Reading substitutions in a minibinder against IspF

A leucine in a surface loop, just beyond a helix rich in glutamate, marks the site studied here. The target is bacterial 2-C-methyl-D-erythritol 2,4-cyclodiphosphate synthase, or IspF, an enzyme of isoprenoid precursor synthesis. The binder is a helical protein of 65 residues. All structures and changes in binding described here come from computation, and none has been measured.

Target sequence: MRIGMGYDVHRLTEDRKLILGGVSIPYEKGLLGHSDADVLVHAIMDALLGAAALGDIGQHFPDTDPRYEGASSIELLRKVGELLEENLYMIGNIDATVIAQRPKLAPYREQMTDNIANALGIEKQQINIKATTEEGLGFTGSGEGISAQAVAMLLTAENYKSYDVAQPSGCGGCGGCPNQAGQNNEF

Starting binder: GNDTIPELVIKSLKLIKGMPPKDAARAMKELKRLVKAGNKDGLAFLLETVKRMDRRRRREAAAAQ

This is the structural model for those sequences.
Amino acid sequence: MRIGMGYDVHRLTEDRKLILGGVSIPYEKGLLGHSDADVLVHAIMDALLGAAALGDIGQHFPDTDPRYEGASSIELLRKVGELLEENLYMIGNIDATVIAQRPKLAPYREQMTDNIANALGIEKQQINIKATTEEGLGFTGSGEGISAQAVAMLLTAENYKSYDVAQPSGCGGCGGCPNQAGQNNEF
Amino acid sequence: GNDTIPELVIKSLKLIKGMPPKDAARAMKELKRLVKAGNKDGLAFLLETVKRMDRRRRREAAAAQ
């Protein structure tokens, strides 16, 4: 098993869309950044890359690379999923928390889950998205920004040990030798 | 599951031969390592990984048409 974590934060500002987990959320402010500033997806990408020891989002998707200009964070997440497959990893599970005083995120969590699961090619039960506040404290509690953190677990072939070496227990476990044929022999 | 080690190897080799050279080399290295270790469950895991890569490649080819 391999474990990674990710953390990201963006400032809330006027005249930007608020996008979290690939969902455009109605709100008076949005997150400031070079991309769509999807802080939740960014934290998940860094958790996955960290678990794989493949660096971070900035190393794979630099702001200066024209190949990714205009790409949504969900599209980049799909590419992270492809990179994991190419490196022979499978995702075990993801647990993520969005830290935001406002807006309330509960109505959007299911769609966020669907978007992320589809991008990574995993089942909904492999990802959990939580939302919480900071009790009015700090930059998230004052409404200046939104942060997210994520933990991801990856599986490799090293997670498995084989007992395929010839084991006498297969035969020993059948202490009833089938000389019977047991049964069944009227012939 | 029900596949034997040789069956898992054959299924994986069929999919690996369709891969780009870099991906094929990585998968082949892992296949050889798992066979040498006699790791049947690891071979089943590798097969699932190469199946996912193959499905992705097929989707990308279809979208490019």

On the target, that leucine is L88. It is preceded by helical E82, E85, E86 and N87 and followed by Y89 and M90, while a second stretch, from L155 to S162, completes most of the site. Each variant is built on the working design, meaning the best binder so far, and is compared with it. That role falls first to the starting binder, for which the model finds no reliable placement on the target.

Following T49I, the binder is predicted to bind the target much more tightly. With threonine at this position in its third helix, there is no dependable interface to describe. With isoleucine, the complex takes shape, and I49 rests against the target's E85, L88, Y89 and M90. Both side chains branch at the beta carbon, but isoleucine is larger and has no hydroxyl. It probably covers this largely nonpolar patch without burying a polar group that needs a partner. T49I becomes the working design.

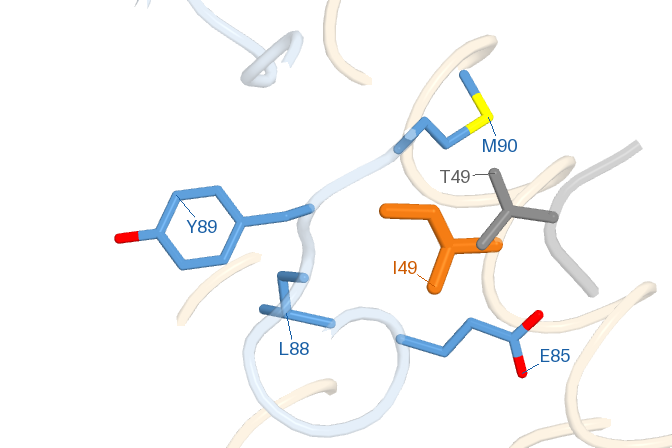
T49I beside the target's E85, L88, Y89 and M90, with the old side chain in gray, the new one in orange and target residues in blue. In every panel, a dashed line is a polar contact in that particular model; a bond that most other predictions lack is treated as absent in the text.

In silico, F45A/E60D should lower affinity sharply. Both positions lie in the binder's third helix. In the working design, F45 spreads across the target's M90, L155, T156, A157 and Y160, while E60 sits near the like-charged E82 of the target. The variant has no trustworthy binding mode. Losing the aromatic ring seems the likelier cause, since aspartate keeps the charge of glutamate, but this pair cannot separate the two effects. It is dropped.

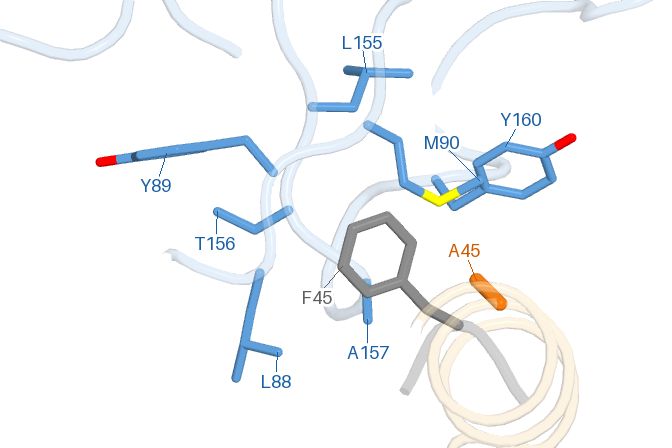
F45A with the target's L88 to M90, L155 to A157 and Y160.

Against the target, the K14A/A37K variant is predicted to perform on par with the working design. Position 14, in the binder's first helix, has no lasting contact with the target as either residue. In the second helix, K37 forms a salt bridge with the target's E158 that alanine could not make, and the binder's E30 is no longer close to that same glutamate. Both changes look helpful, yet no net gain follows, perhaps because surface charge pairs compete with water. Neither substitution is kept at this point.

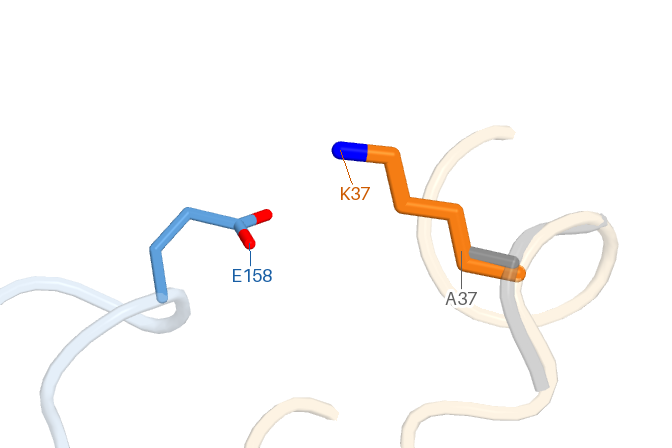
A37K and the target's E158.

With E30P/A44I, the binder is expected to bind far less tightly. E30, in its second helix, lies against the target's L88 and close to E158, and proline keeps the first contact while removing the charge conflict. In the third helix, A44 grazes the target's Y160 and S162, whereas I44 grazes only Y160. The binder's R26 also loses L88, and its D23 is no longer near the target's E86. These modest shifts do not explain so large a loss. Proline may strain the helix, or isoleucine may fit poorly, and the pair is discarded.

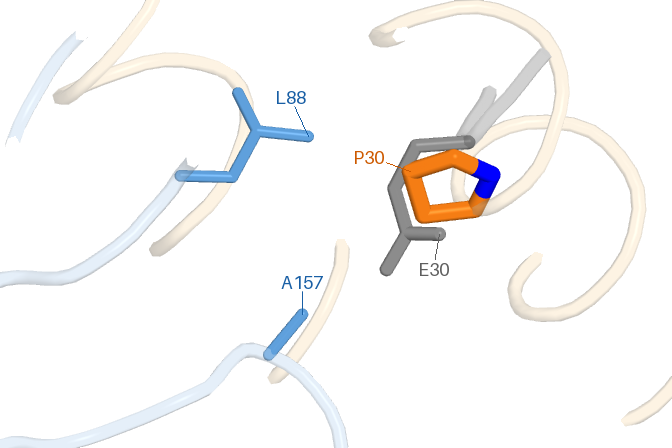
E30P near the target's L88 and A157.

In silico, G42F/L46W should greatly weaken affinity. In the binder's third helix, G42 just brushes the target's A157, and L46 leans on the target's L88. Once both carry large aromatic rings, the model cannot place the binder with any certainty. Crowding is a reasonable inference, because glycine lets a helix approach closely and tryptophan needs much more room than leucine. Either could be responsible, and neither is retained.

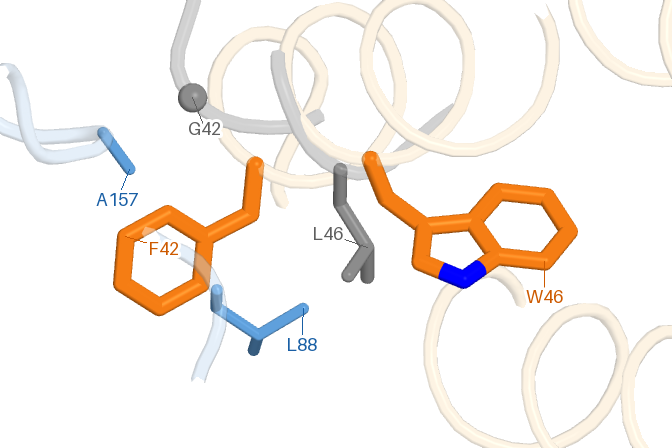
G42F and L46W with the target's L88 and A157.

The F45H variant is predicted to perform far worse against the target than the working design. The phenylalanine's contacts with the target's M90, L155, T156, A157 and Y160 give way to an unsettled complex. As a lone substitution, this shows that the position matters in its own right. Histidine is also a flat ring, but it is smaller and its nitrogens seek hydrogen bonds. Read alongside the alanine variant, it suggests that this surface needs both bulk and hydrophobicity, so F45 stays.

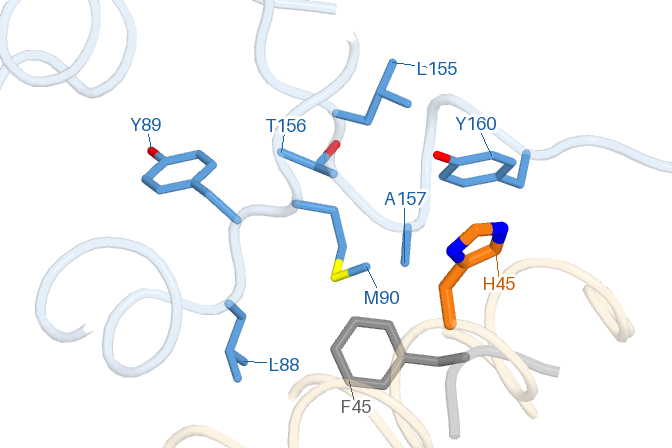
F45H with the target's L88 to M90, L155 to A157 and Y160.

Following K14A alone, the binder should bind about as tightly as the working design. Neither lysine nor alanine at this first-helix position keeps in touch with the target. The result works as a control for K14A/A37K, making it unlikely that a cost at position 14 concealed a benefit at position 37. K14A is not adopted.

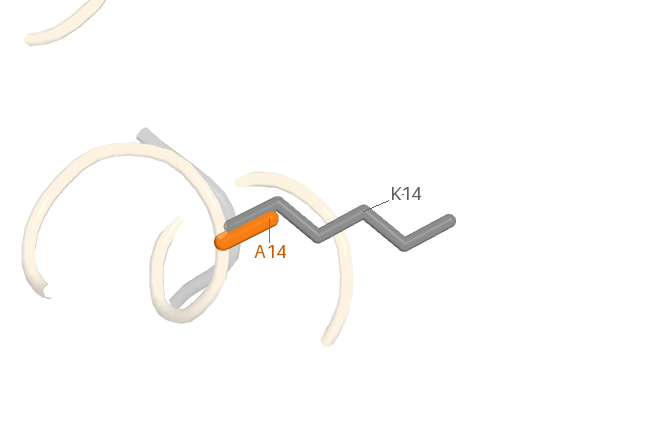
K14A, with no target residue near enough to be drawn.

In silico, R26L should leave affinity essentially unchanged. R26, in the binder's second helix, donates a hydrogen bond to the backbone of the target's E86 and lies along its L88. Leucine gives up the hydrogen bond but keeps the L88 contact. The bond thus appears dispensable, or else leucine makes up for it with nonpolar contact. With nothing gained, the working design keeps its arginine.

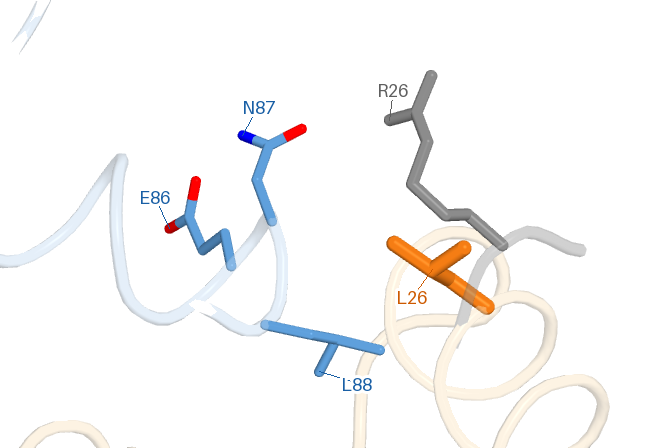
R26L beside the target's E86, N87 and L88.

Against the target, the G42M/M53H variant is computed to fall far below the working design. M42 reaches the target's A157 and E158, where glycine only skimmed A157. Farther along the binder's third helix, M53 fits against the target's E85 and E86, but histidine hardly reaches them. The binder's R56 gains a salt bridge with the target's E82, while L46 loses the target's L88 and I49 loses its E85 and Y89. New contacts at the edges seem to come at the expense of the center. Either substitution could cause that shift, and both are rejected.

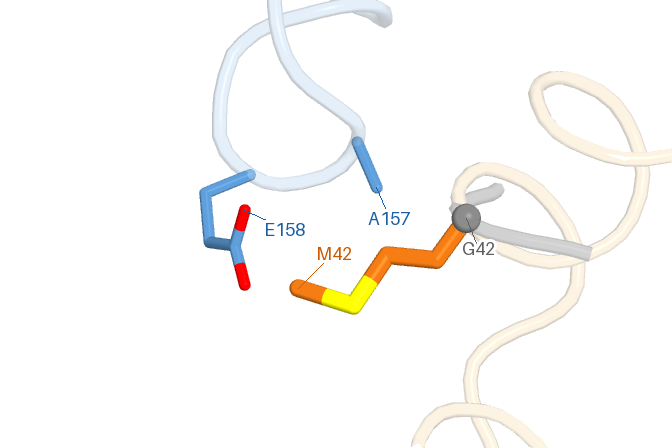
G42M near the target's A157 and E158, with the earlier binder laid onto the new pose.

After A27E/E48F, the binder is predicted to hold the target much more weakly. A27, in its second helix, makes glancing contact with the target's L88, and E48, in its third, rests against the target's M90. No convincing complex is found for the variant. A carboxylate at position 27 may be unwelcome beside a leucine and an acidic helix, or a rigid ring at position 48 may not fit where a flexible chain did. The working design stands.

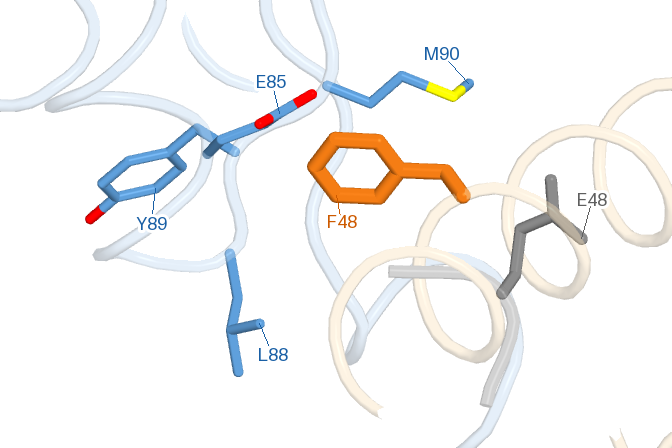
E48F with the target's E85, L88, Y89 and M90.

In silico, R33Y should lower affinity. R33, in the binder's second helix, forms a salt bridge with the target's E158, which tyrosine only grazes. The binder's I49 also loses the target's Y89, and relief of the repulsion between the binder's E30 and the target's E158 does not compensate. The likely lesson is that this position needs a positive charge, even though adding another at position 37 brought no evident benefit. R33 is retained.

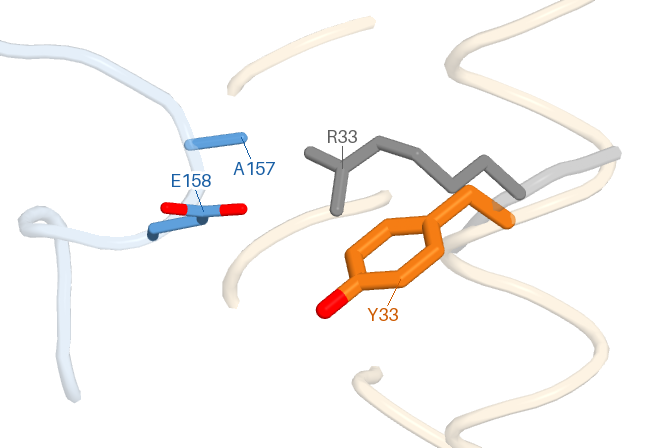
R33Y beside the target's A157 and E158.

The I49A/R52A variant is expected to fare far worse against the target than the working design. It trims away two third-helix side chains: I49, which covers the target's E85, L88, Y89 and M90, and R52, which makes a salt bridge with the target's E85 and hydrogen bonds to its backbone at L120 and G121. The binder is left without a well-defined position. This fits the need for a sizable hydrophobic residue at 49, though it leaves the share due to R52 unknown. The pair is set aside.

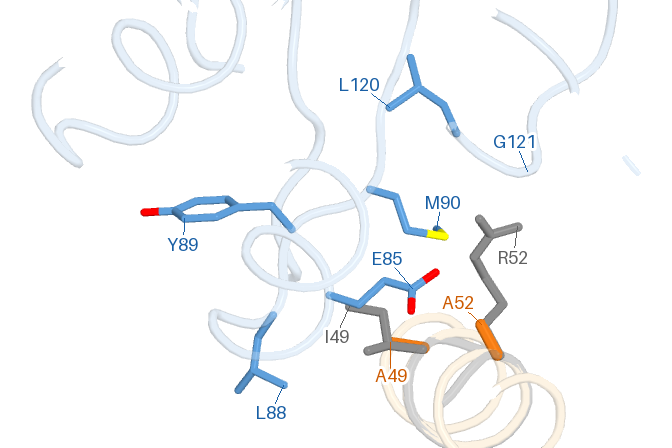
I49A and R52A with the target's E85, L88 to M90, L120 and G121, the variant being laid onto the earlier design's pose.

Following D23K/R26P, the binder is predicted to bind about as tightly as the working design. In its second helix, D23 sits near the like-charged E86 of the target, whereas K23 lies against E86 and forms salt bridges with it and E82. Meanwhile, P26 loses the arginine's hydrogen bond to the target's backbone and most of its contact with L88. The binder's L46 also leaves L88, and its R56 loses a salt bridge with E86. Gains and losses plausibly cancel, and neither substitution goes forward.

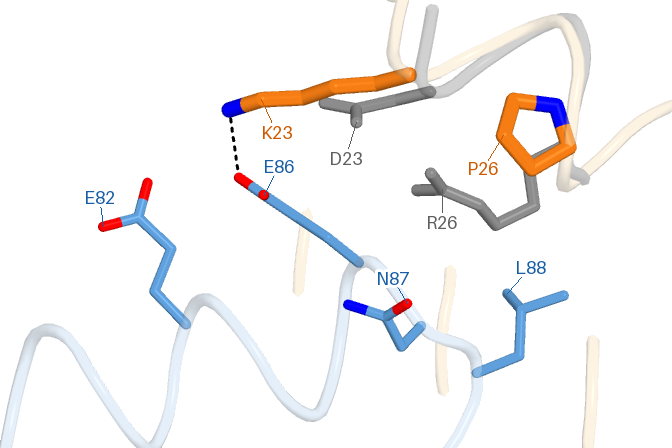
D23K and R26P with the target's E82, E86, N87 and L88.

In silico, D23I/A37K should raise affinity. I23 replaces the repulsion at the target's E86 with close contact, presumably along the glutamate's hydrocarbon stem. K37 again pairs with the target's E158, and the binder's E30 is no longer near that charge. Since A37K brought no gain earlier, D23I is the likelier contributor, but it is never tested alone and the two may cooperate. Both enter the working design.

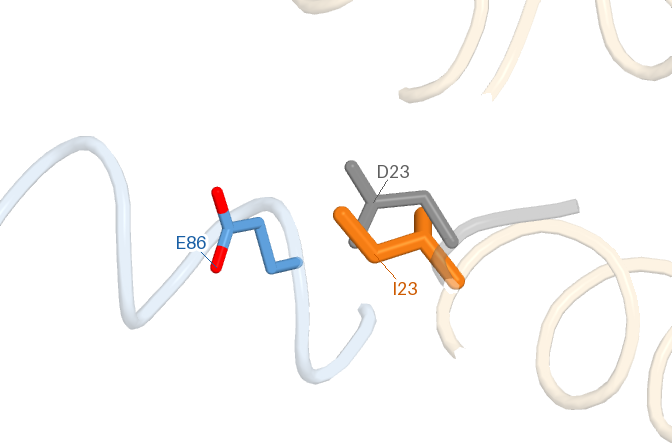
D23I and the target's E86.

Against the target, the R26T/I49L variant is predicted to perform worse than this updated working design. T26 keeps the target's L88 but loses the arginine's contact with N87 and its hydrogen bond to the E86 backbone. L49 touches the target's E85, L88 and M90, just as I49 does here. Around it, however, the binder's F45 gains L88 and Y89, L46 loses L88, and M53 loses E86. Leucine's different branching may reseat the third helix, and the earlier tolerance at position 26 points that way without proving it. Both are left out.

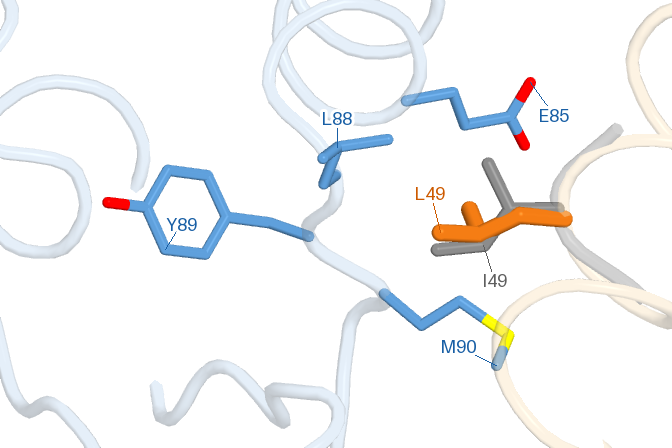
I49L with the target's E85, L88, Y89 and M90.

With G18K/E30M, the binder is expected to bind more tightly. Position 18, in its first helix, has no sustained target contact before or after. At position 30, glutamate touches only the target's L88, while methionine extends across L88, A157 and E158. The binder's L34 gains contact with E158, and its D41 loses the target's Y160. A flexible, uncharged chain plausibly suits the space between the two stretches of the site, although lysine could help indirectly by stabilizing the helix or adding positive charge. Both substitutions are carried forward.

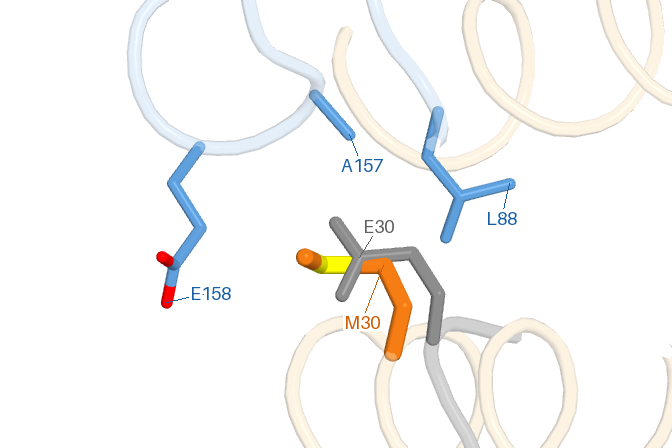
E30M with the target's L88, A157 and E158.

The best design overall therefore carries G18K/D23I/E30M/A37K/T49I. It is predicted to bind far better than the starting binder, and its interface is modelled with confidence.

Final binder: GNDTIPELVIKSLKLIKKMPPKIAARAMKMLKRLVKKGNKDGLAFLLEIVKRMDRRRRREAAAAQ

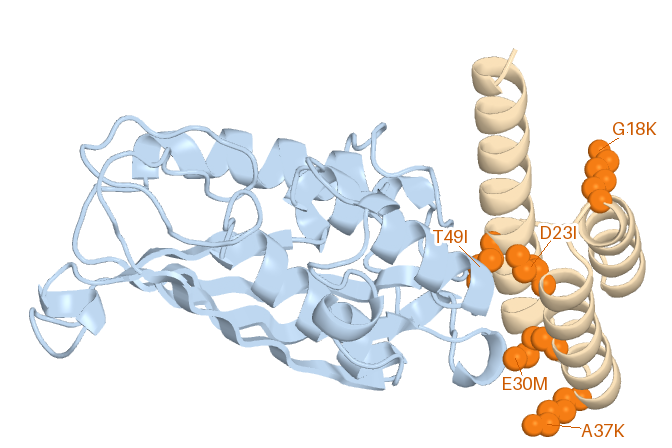
The whole final complex, with the target in pale blue, the binder in pale orange and side chains that differ from the start as orange spheres.

For this target, the predictions favor a hydrophobic center with positive charges around it. The best-supported positions are the binder's I49, over the target's L88 to M90, and F45, a large nonpolar ring between the target's M90 and Y160. The binder's L46 and M53 extend that surface, and uncharged I23 and M30 are favored in place of acidic residues, though each arrived with a partner. At the rim, the binder's R33 is the best-supported charge, facing the target's E158 together with K37, while R52 and R56 meet the target's E85 and E86. Positions 14 and 26 show some tolerance. The predictions argue against small or polar residues at 45 and 49 and against losing the charge at 33. Less firmly, since the evidence comes from paired substitutions, they also discourage added bulk at 42, 44, 46 or 48, histidine at 53, leucine at 49, proline at 30 and a new acidic residue at 27.